The target is [ribosomal protein bS18]-alanine N-acetyltransferase from Sulfurihydrogenibium: MTFRPLNPTEKEIVKSFLRDIFEKDFDDSFFSENNNPTVLEINGEIIGFLSYFYILDEAELFLIAVKKEFQGLGYGKILLEYLLNKLKENNVKVCYLEVSSKNSRVINLYKKFGFYEYGYREKYYSNSDDAILMKKEL

The starting design is an 82-residue minibinder: NEELSPEEREELRRIIERIRGRILNLLEISRNLSGGDPEVFARADAIERAVDEAEGADDEERYKIYLILFRAVRLYFRPPLN

In silico complex, binder last:
């Protein structure tokens, strides 16, 4: 199990499984170096994607995704653990994220990691889902 | 605080540029996800104009303005589902 930066030649692999999960196309702007595009590789296969940004002592979790056939096996937890450890190593003091109010499973995962709700946005996502805004002090 | 060392000044400028770059990247993503929604494009254009107008300010003022704009972009940005 290996975490590593996304190789630019691998963008299409990640775009493909993100499309399966989100039913949307992700163009190259999502994979800017400022977004820290990071992959989880197992047995030579990319099965997870993580993207985040930080400046000074604040961070934003931008995308977290597990390939559809590998979901429900604890890899989302492993991705989140990796992110939080990276942020602590870089003296980040707070991490922000958004999540669909309908995604109770992921909300519960974030709460287990010490994220708490600080806001709410109606019709935030393109499918008109509301968002819960969450943050964690590190 | 009246004077920054050359190294401190350079670091502040790097931070300013990273924030500016993040703003512009988020606006690009927002336009691409919008399906051509004119409200999204108009808001993105307004924020880009604000970034351009701030280019003439000193480093300390640019830093403050860009932080405000970055937070504003986060509030209206419509990311993919997570």
């Amino acid at each position: 199990m290996t975490f590593r930066p996304l190789n630019p030649t691998e963008k299409e692999i990640v775009k493909s499984f993100l499309r399966d999960i989100f039913e949307k196309d992700f163009d190259d702007s999502f994979f800017s170096e400022n977004n820290n595009p990071t992959v989880l590789e197992i047995n030579g296969e990319i099965i997870g994607f993580l993207s985040y940004f930080y400046i000074l002592d604040e961070a934003e979790l931008f995308l977290i995704a597990v390939k559809k056939e590998f979901q429900g096996l604890g890899y989302g937890k492993i991705l989140l653990e990796y992110l939080l450890n990276k942020l602590k190593e870089n003296n980040v003091k707070v991490c922000y994220l958004e999540v669909s109010s309908k995604n109770s499973r992921v909300i519960n995962l974030y709460k287990k990691f010490g994220f708490y709700e600080y806001g709410y946005r109606e019709k935030y996502y393109s499918n008109s889902d509301d968002a819960i805004l969450m943050k964690k002090e590190l | 605080n009246e004077e920054l060392s050359p190294e401190e000044r350079e670091e502040l400028r790097r931070i300013i540029e990273r924030i500016r770059g993040r703003i512009l990247n988020l606006l690009e993503i927002s336009r691409n996800l919008s399906g051509g929604d004119p409200e999204v494009f108009a808001r993105a254009d307004a924020i880009e104009r604000a970034v351009d107008e701030a280019e003439g300010a000193d480093d300390e003022e640019r830093y403050k303005i860009y932080l405000i704009l970055f937070r504003a972009v986060r509030l209206y940005f419509r990311p993919p589902l997570n």

The site on the target spans strands bearing hydrophobic residues (Phe53, Ile55, Phe62) and acidic ones (Glu58, Glu60, Glu98), a helical stretch including Phe30 and Asn35, and a loop carrying Tyr124 and Tyr125. All structures and outcomes here come from computation, not experiment. Each step modifies the working design, the best one so far.

## Step 1: Phe70Tyr

Phe70, in binder helix 3, only grazes target Phe53 and Glu60. Is it correct to say that Phe70Tyr outperforms the starting design?

Prediction: Yes, it does, and Tyr70 joins the working design. Its ring rests on target Phe53, while the added hydroxyl hydrogen-bonds to Glu60, the likely source of the gain.

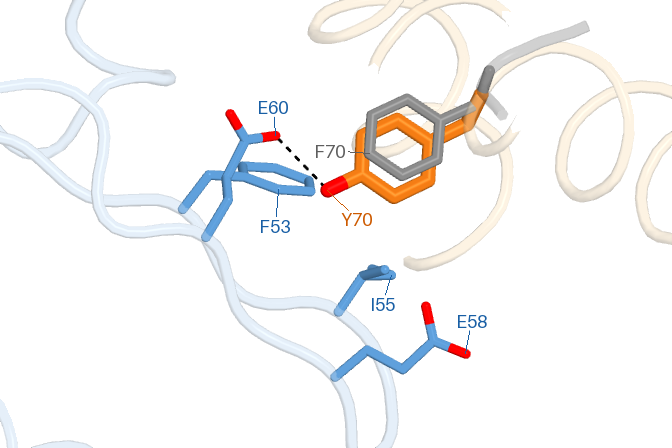
Phe70Tyr near target Phe53 and Glu60, with the old side chain gray, the new one orange and target residues blue. The close-ups each come from a single predicted structure, whose polar contacts are dashed; only those that persist from model to model count as bonds in the text.

## Step 2: Arg74Asp and Pro80Ala

Binder Arg74, in helix 3, forms a salt bridge with target Glu58 and touches Glu60 and Tyr96. Pro80, in the binder's tail loop, meets target Phe26 and Phe30. With both substitutions, would the complex be more or less stable?

Prediction: Far less stable, with no reliable bound arrangement. Aspartate beside two target glutamates probably causes repulsion, though neither substitution is tested alone.

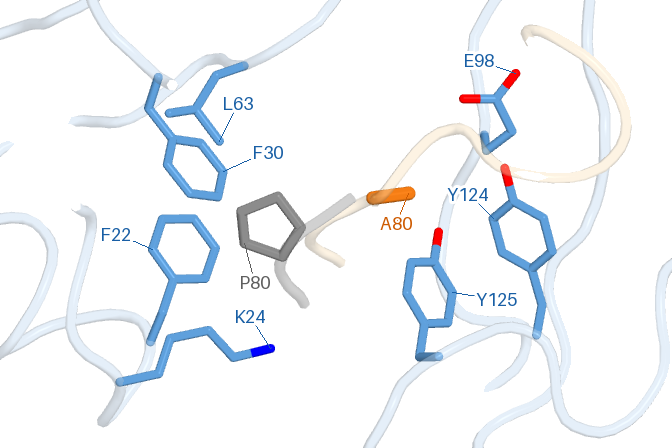
Pro80Ala overlaid on the earlier pose, near target Phe30 and Tyr124.

## Step 3: Arg22Ile and Pro80Leu

Arg22, in binder helix 1, pairs with target Glu60, hydrogen-bonds to Asn35 and leans on Phe53. Binder Pro80 contacts target Phe26 and Phe30. How does binding shift, if at all, with these substitutions?

Prediction: It shifts downward. Ile22 touches target Asn34, Phe53 and Ile55, and the Leu80 backbone hydrogen-bonds to target Lys24. These may not repay the loss of arginine's polar bonds.

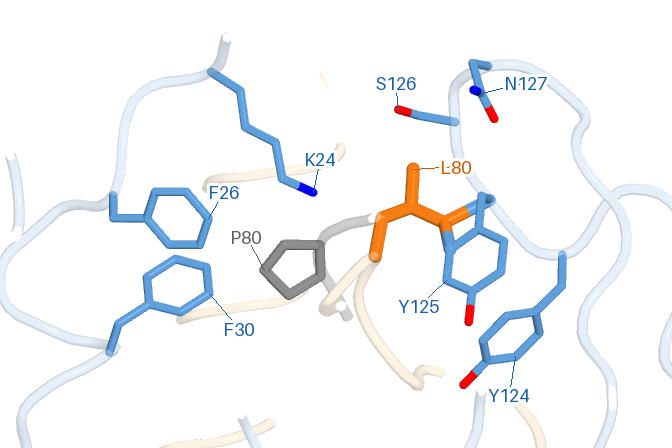
Pro80Leu near target Lys24, Phe26 and Phe30.

## Step 4: Pro80Arg

Binder Pro80 still lies against target Phe26 and Phe30. Would Pro80Arg be a step backward?

Prediction: No, more like standing still, and proline stays. Arg80 settles against target Tyr124 instead, suggesting that the tail has alternative resting places.

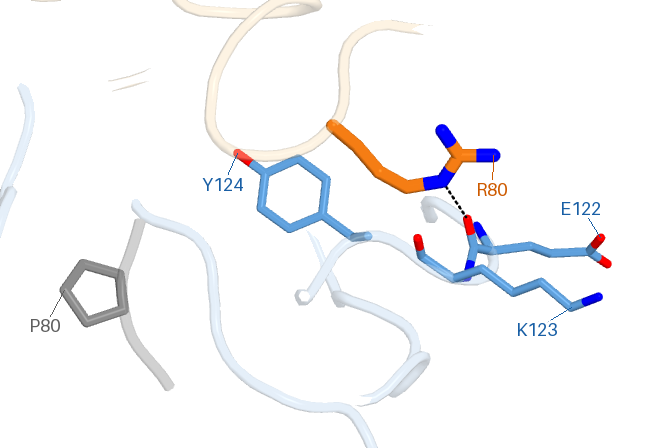
Pro80Arg near target Lys123 and Tyr124, with the old binder overlaid on the new pose.

## Step 5: Leu26Glu and Ile29Thr

In binder helix 1, Leu26 skims target Glu60, while Ile29 nestles against target Ser29, Phe30 and Phe62. Does binding get worse or better with these substitutions?

Prediction: Much worse, most likely, and no convincing complex emerges. Glu26 may repel target Glu60, and Thr29 offers the aromatic patch less hydrophobic surface.

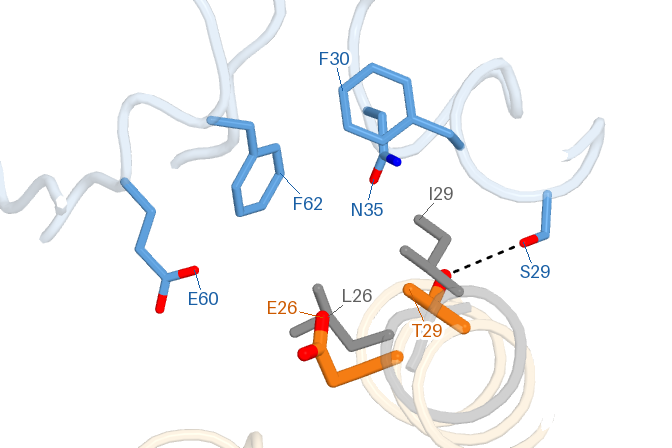
Leu26Glu and Ile29Thr near target Phe30, Glu60 and Phe62.

## Step 6: Phe77Tyr and Arg78Asp

Phe77, ending binder helix 3, touches target Phe62 and hydrogen-bonds through its backbone to Tyr124. Binder Arg78 brushes target Tyr124 and Ser126. Does this variant outperform the working design?

Prediction: No, it underperforms. Neither new residue keeps a steady contact. The added hydroxyl may fit poorly, or the aspartate may be unwelcome at this acidic site.

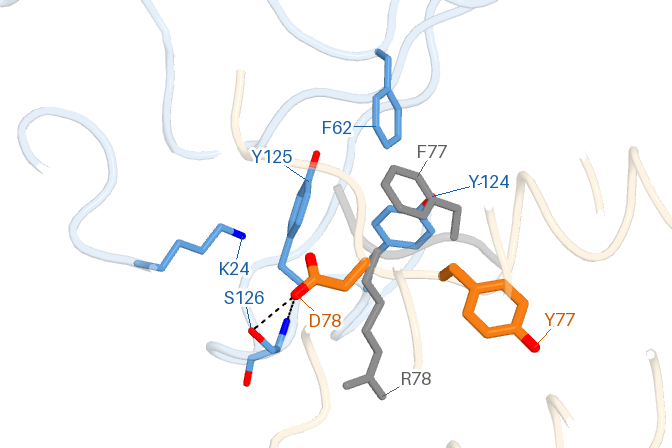
Phe77Tyr and Arg78Asp near target Phe62, Tyr124 and Ser126.

## Step 7: Arg22Gln and Pro80Leu

Binder Arg22 engages target Asn35, Phe53 and Glu60, while binder Pro80 meets target Phe26 and Phe30. Would these substitutions make the complex more or less stable?

Prediction: Less stable. Gln22 keeps target Asn35 and Phe53 but cannot form the salt bridge, a plausible cost. Leu80 hardly reaches the target, and binder Ile29 and Leu33 lose some aromatic packing, so the cause may be shared.

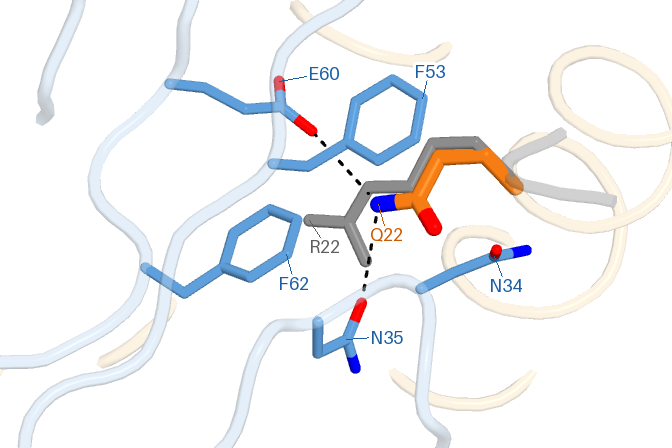
Arg22Gln near target Asn35, Phe53 and Glu60.

## Step 8: Leu33Lys and Tyr70Arg

Leu33, in binder helix 1, rests on target Phe30, and binder Tyr70 links target Phe53 and Glu60. How does binding shift with these substitutions?

Prediction: Sharply downward, and the binder cannot be placed reliably. Lysine probably suits the phenylalanine poorly, and arginine may not reproduce tyrosine's fit, despite the nearby acid.

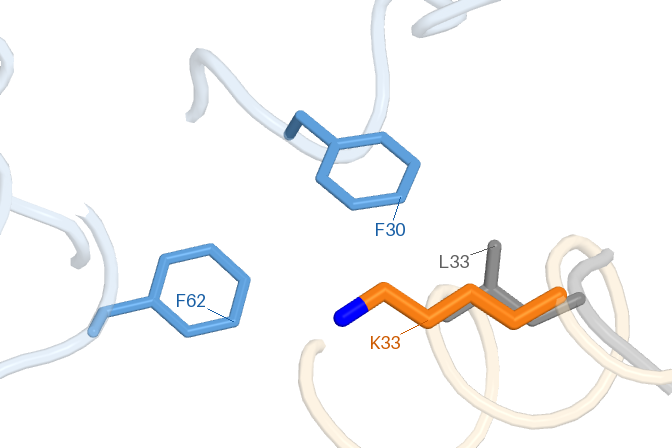
Leu33Lys overlaid on the earlier pose, near target Phe30 and Phe62.

## Step 9: Arg22Leu

Binder Arg22, partner of target Asn35, Phe53 and Glu60, now changes alone. Would Arg22Leu be a step backward?

Prediction: Yes, binding worsens. Leu22 lies against target Phe53 and Ile55 but makes no polar bonds, and binder Tyr70 loses its hydrogen bond to target Glu60. Binder Arg74 picks up that glutamate, apparently without making up the difference.

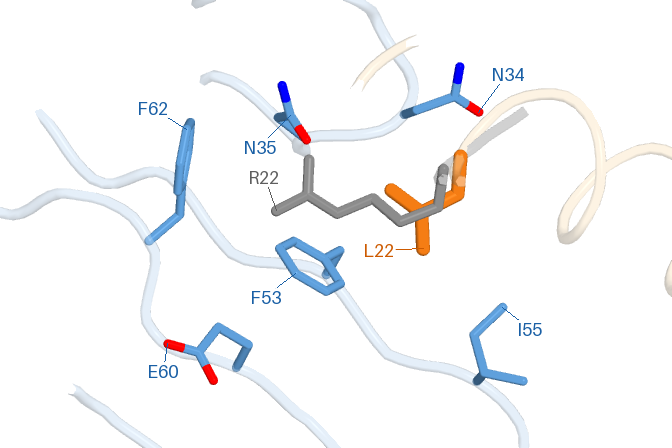
Arg22Leu near target Phe53, Ile55 and Glu60.

## Step 10: Arg22Ile and Pro79Ser

Binder Arg22 bonds to target Asn35 and Glu60, and tail residue Pro79 touches target Tyr124. Is binding worse or better after these substitutions?

Prediction: Worse, most likely. Ser79 contacts target Tyr124 and Tyr125, while Ile22 packs as in step 3. The missing arginine bonds again offer an explanation, though serine may contribute.

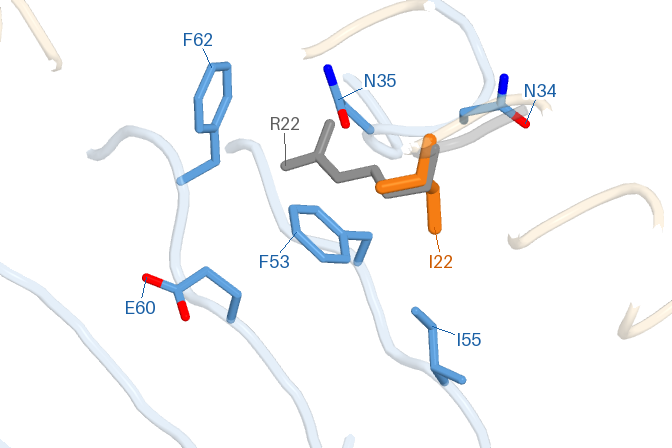
Arg22Ile near target Asn34, Phe53 and Ile55.

## Step 11: Arg71Leu and Leu81Gln

Arg71, in binder helix 3, forms a salt bridge with target Glu58. Tail residue Leu81 makes only glancing contacts, including target Phe22 and Tyr125. Is it correct that this variant outperforms the working design?

Prediction: No, it underperforms. Leu71 has no lasting partner, Gln81 remains peripheral, and binder Arg74 also lets go of target Glu58. Losing these salt bridges probably matters.

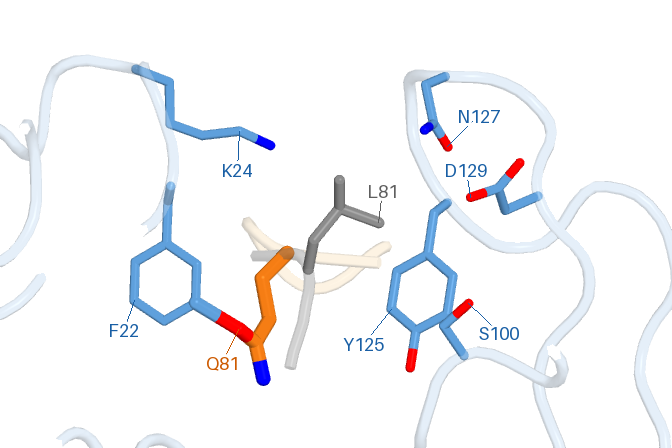
Leu81Gln near target Phe22, Lys24 and Tyr125.

## Step 12: Ile19Leu and Leu75Glu

Ile19, in binder helix 1, sits against target Ile55. Leu75, in helix 3, lightly touches target Tyr118, Arg121, Tyr124 and Leu133. With both substitutions, would the complex be more or less stable?

Prediction: More stable, and both are carried forward. Leu19 keeps the same partner. Glu75 forms a salt bridge with target Arg121 and a backbone hydrogen bond with Tyr124. Charge pairing is a likely reason, although the substitutions are not tested separately.

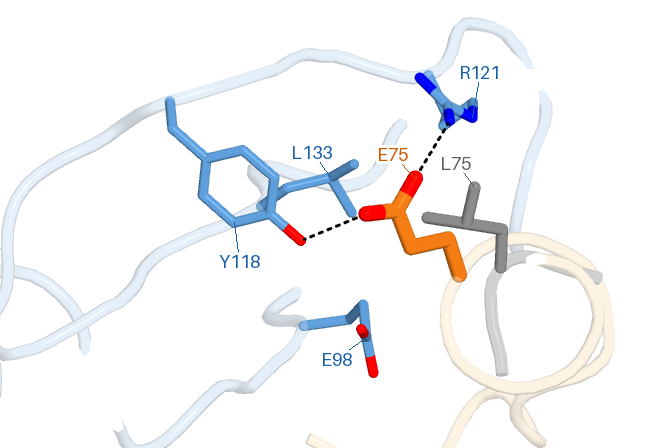
Leu75Glu near target Tyr118, Arg121 and Leu133.

## Step 13: Leu67Gln and Tyr76Asp

In binder helix 3, Leu67 just reaches target Leu56, while binder Tyr76 grazes target Arg121 and Tyr124. Do these substitutions shift binding at all?

Prediction: It shifts far downward. Neither new residue holds the target, and helix 1 loses some contacts while the tail gains others. The faint original contacts do not explain so large a drop; the binder's own fold may suffer.

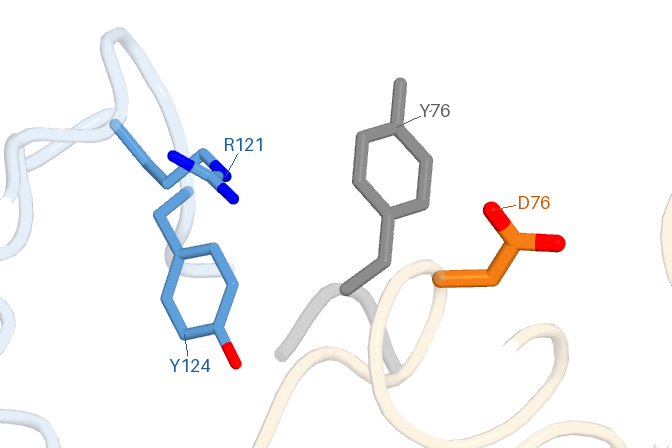
Tyr76Asp near target Arg121 and Tyr124.

## Step 14: Arg22Pro and Phe77Val

Binder Arg22 now engages target Asn34 as well as Asn35, Phe53 and Glu60. Binder Phe77 only brushes target Tyr124. Would these substitutions set the design back?

Prediction: Yes, binding worsens greatly, leaving no trustworthy bound structure. Proline removes arginine's bonding groups and probably distorts helix 1; valine's share is unknown.

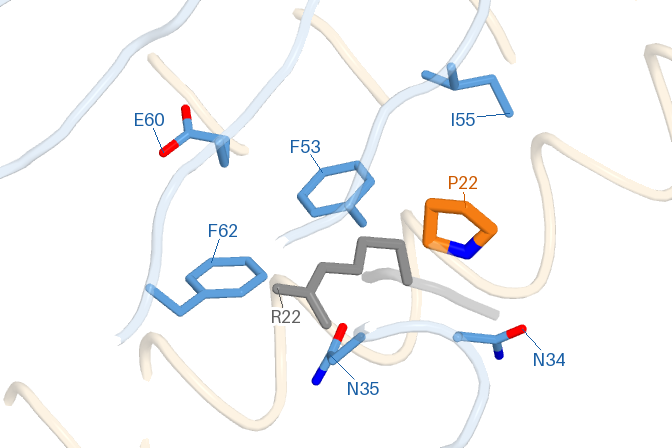
Arg22Pro near target Asn34, Asn35 and Glu60.

## Step 15: Asn32Gln and Arg78Ala

Asn32, in binder helix 1, hydrogen-bonds to target Asp27 and Ser29. Binder Arg78 now forms salt bridges with target Glu60 and Glu98 and contacts Phe62 and Tyr124. Does binding get worse or better with this variant?

Prediction: Better, most likely, and both substitutions enter the working design. Gln32 hydrogen-bonds to the backbone of target Asp25 and lies against Asp27 and Phe30. Ala78 touches target Glu98, as does binder Pro80, while binder Leu33 and Ser34 gain target Tyr125. Glutamine's longer reach and a repacked tail may together outweigh the lost salt bridges.

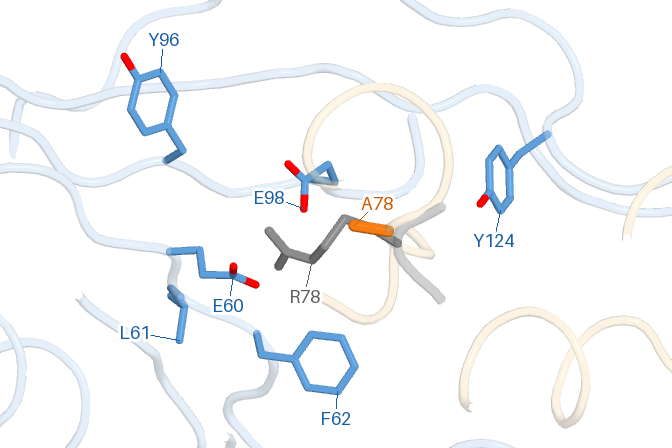
Arg78Ala near target Glu60, Phe62 and Glu98.

## Step 16: Ser30Ile and Pro79Tyr

Ser30, in binder helix 1, hydrogen-bonds to target Tyr124 and, through its backbone, Tyr125. Binder Pro79 now rests on target Phe62. Does this variant outperform the working design?

Prediction: No, it falls far short. Tyr79 keeps target Phe62 and adds a backbone hydrogen bond to Tyr125, but binder Ile30, Leu33 and Ser34 all lose that loop. The bulkier side chains may displace it.

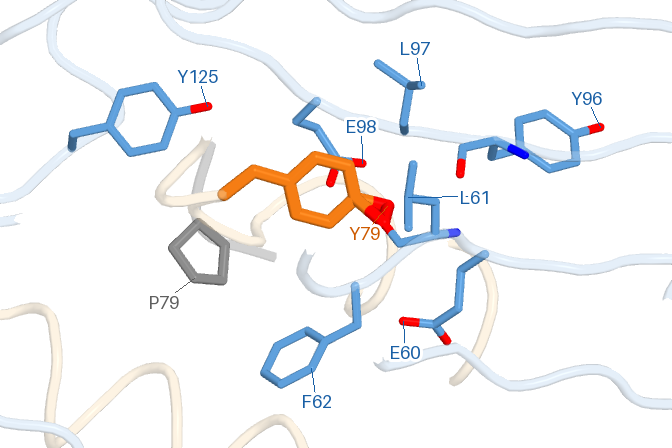
Pro79Tyr near target Phe62 and Tyr125, with the old binder overlaid on the new pose.

## Step 17: Arg22Gln and Leu33Phe

Binder Arg22 contacts target Asn34, Asn35, Phe53 and Glu60, and binder Leu33 touches target Phe30 and Tyr125. Would the substituted complex be more or less stable?

Prediction: Much less stable. Gln22 retains only target Phe53, and Phe33 moves to target Lys24 and Phe26. Binder Asn25 and Ile29 also lose contacts, suggesting that helix 1 sits less well.

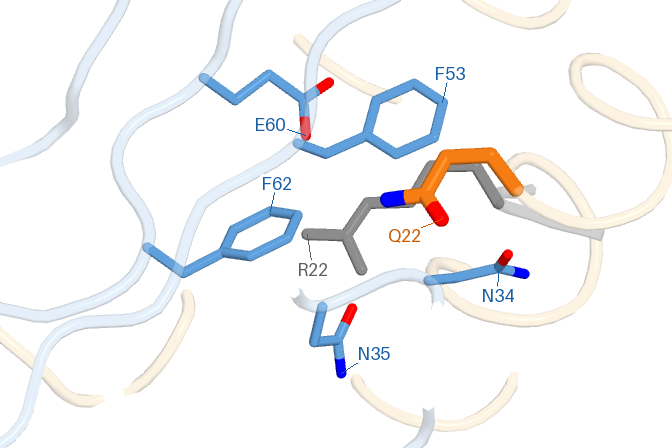
Arg22Gln beside target Asn34, Phe53 and Glu60.

## Step 18: Arg22Gln and Ile29Val

Binder Arg22 has the same partners, and binder Ile29 meets target Ser29, Phe30 and Phe62. How does binding shift with this pair?

Prediction: Steeply downward. Gln22 keeps only target Phe53, Val29 keeps only target Phe30, and binder Leu33 loses its packing. Removing a charge and shortening a hydrophobic side chain probably loosens the helix at two points.

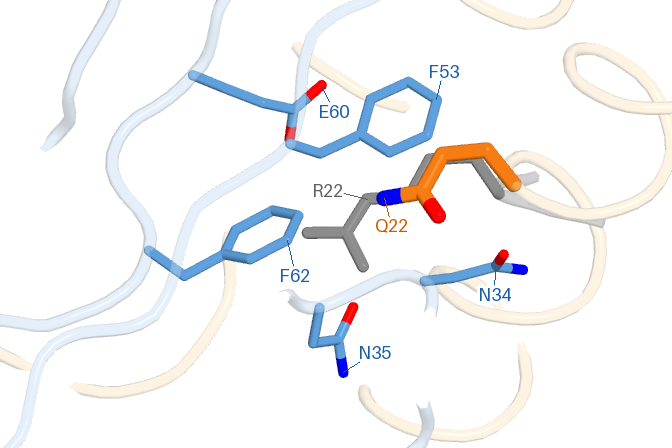
Arg22Gln beside target Asn35, Phe53 and Phe62.

## Step 19: Tyr76His

Binder Tyr76 is in faint contact with target Arg121 and Tyr124. Would Tyr76His be a step backward?

Prediction: No, more like standing still, so tyrosine stays. His76 grazes the same residues, suggesting that either ring serves at this edge of the interface.

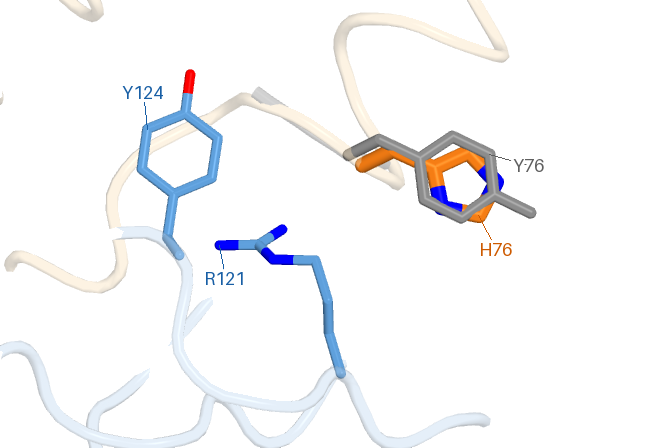
Tyr76His near target Arg121 and Tyr124.

## What this target wants

The best design carries Ile19Leu, Asn32Gln, Phe70Tyr, Leu75Glu and Arg78Ala, and is predicted to bind far better than the start, with a confidently modelled interface: NEELSPEEREELRRIIERLRGRILNLLEISRQLSGGDPEVFARADAIERAVDEAEGADDEERYKIYLILYRAVREYFAPPLN

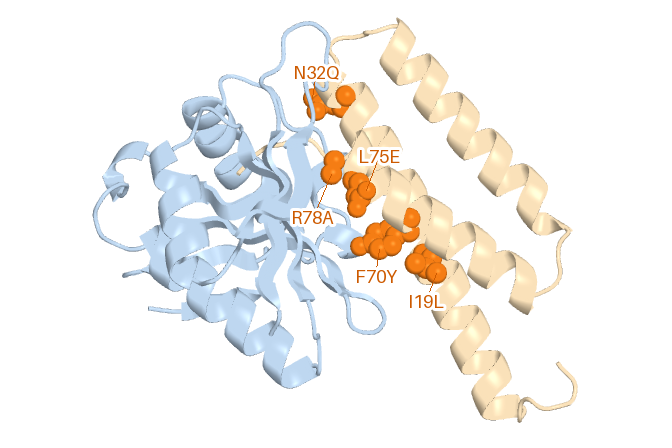
The final complex, with the target pale blue, the binder pale orange and side chains that differ from the start as orange spheres.

The predictions favor a binder that meets target Glu58 and Glu60 with well-placed positive charges and hydrogen-bond donors: Arg22, Tyr70, Arg71 and Arg74. The evidence is clearest for Arg22 and Tyr70, each tested by a single substitution. Binder Glu75 appears to suit its different neighborhood, beside target Arg121.

They also favor aliphatic side chains at binder positions 19, 26, 29 and 33, covering target Ile55, Phe62 and Phe30. From paired substitutions, and so less certainly, they favor binder Ser30 against the target's tyrosine loop, Gln32 reaching target Asp25, and a small Ala78 in the tail.

The models argue against replacing binder Arg22, placing acids near the target's glutamates, making the hydrophobic face of helix 1 polar, or combining Leu67Gln with Tyr76Asp. Binder positions 76 and 80 show some latitude, accepting histidine and arginine respectively with little predicted change.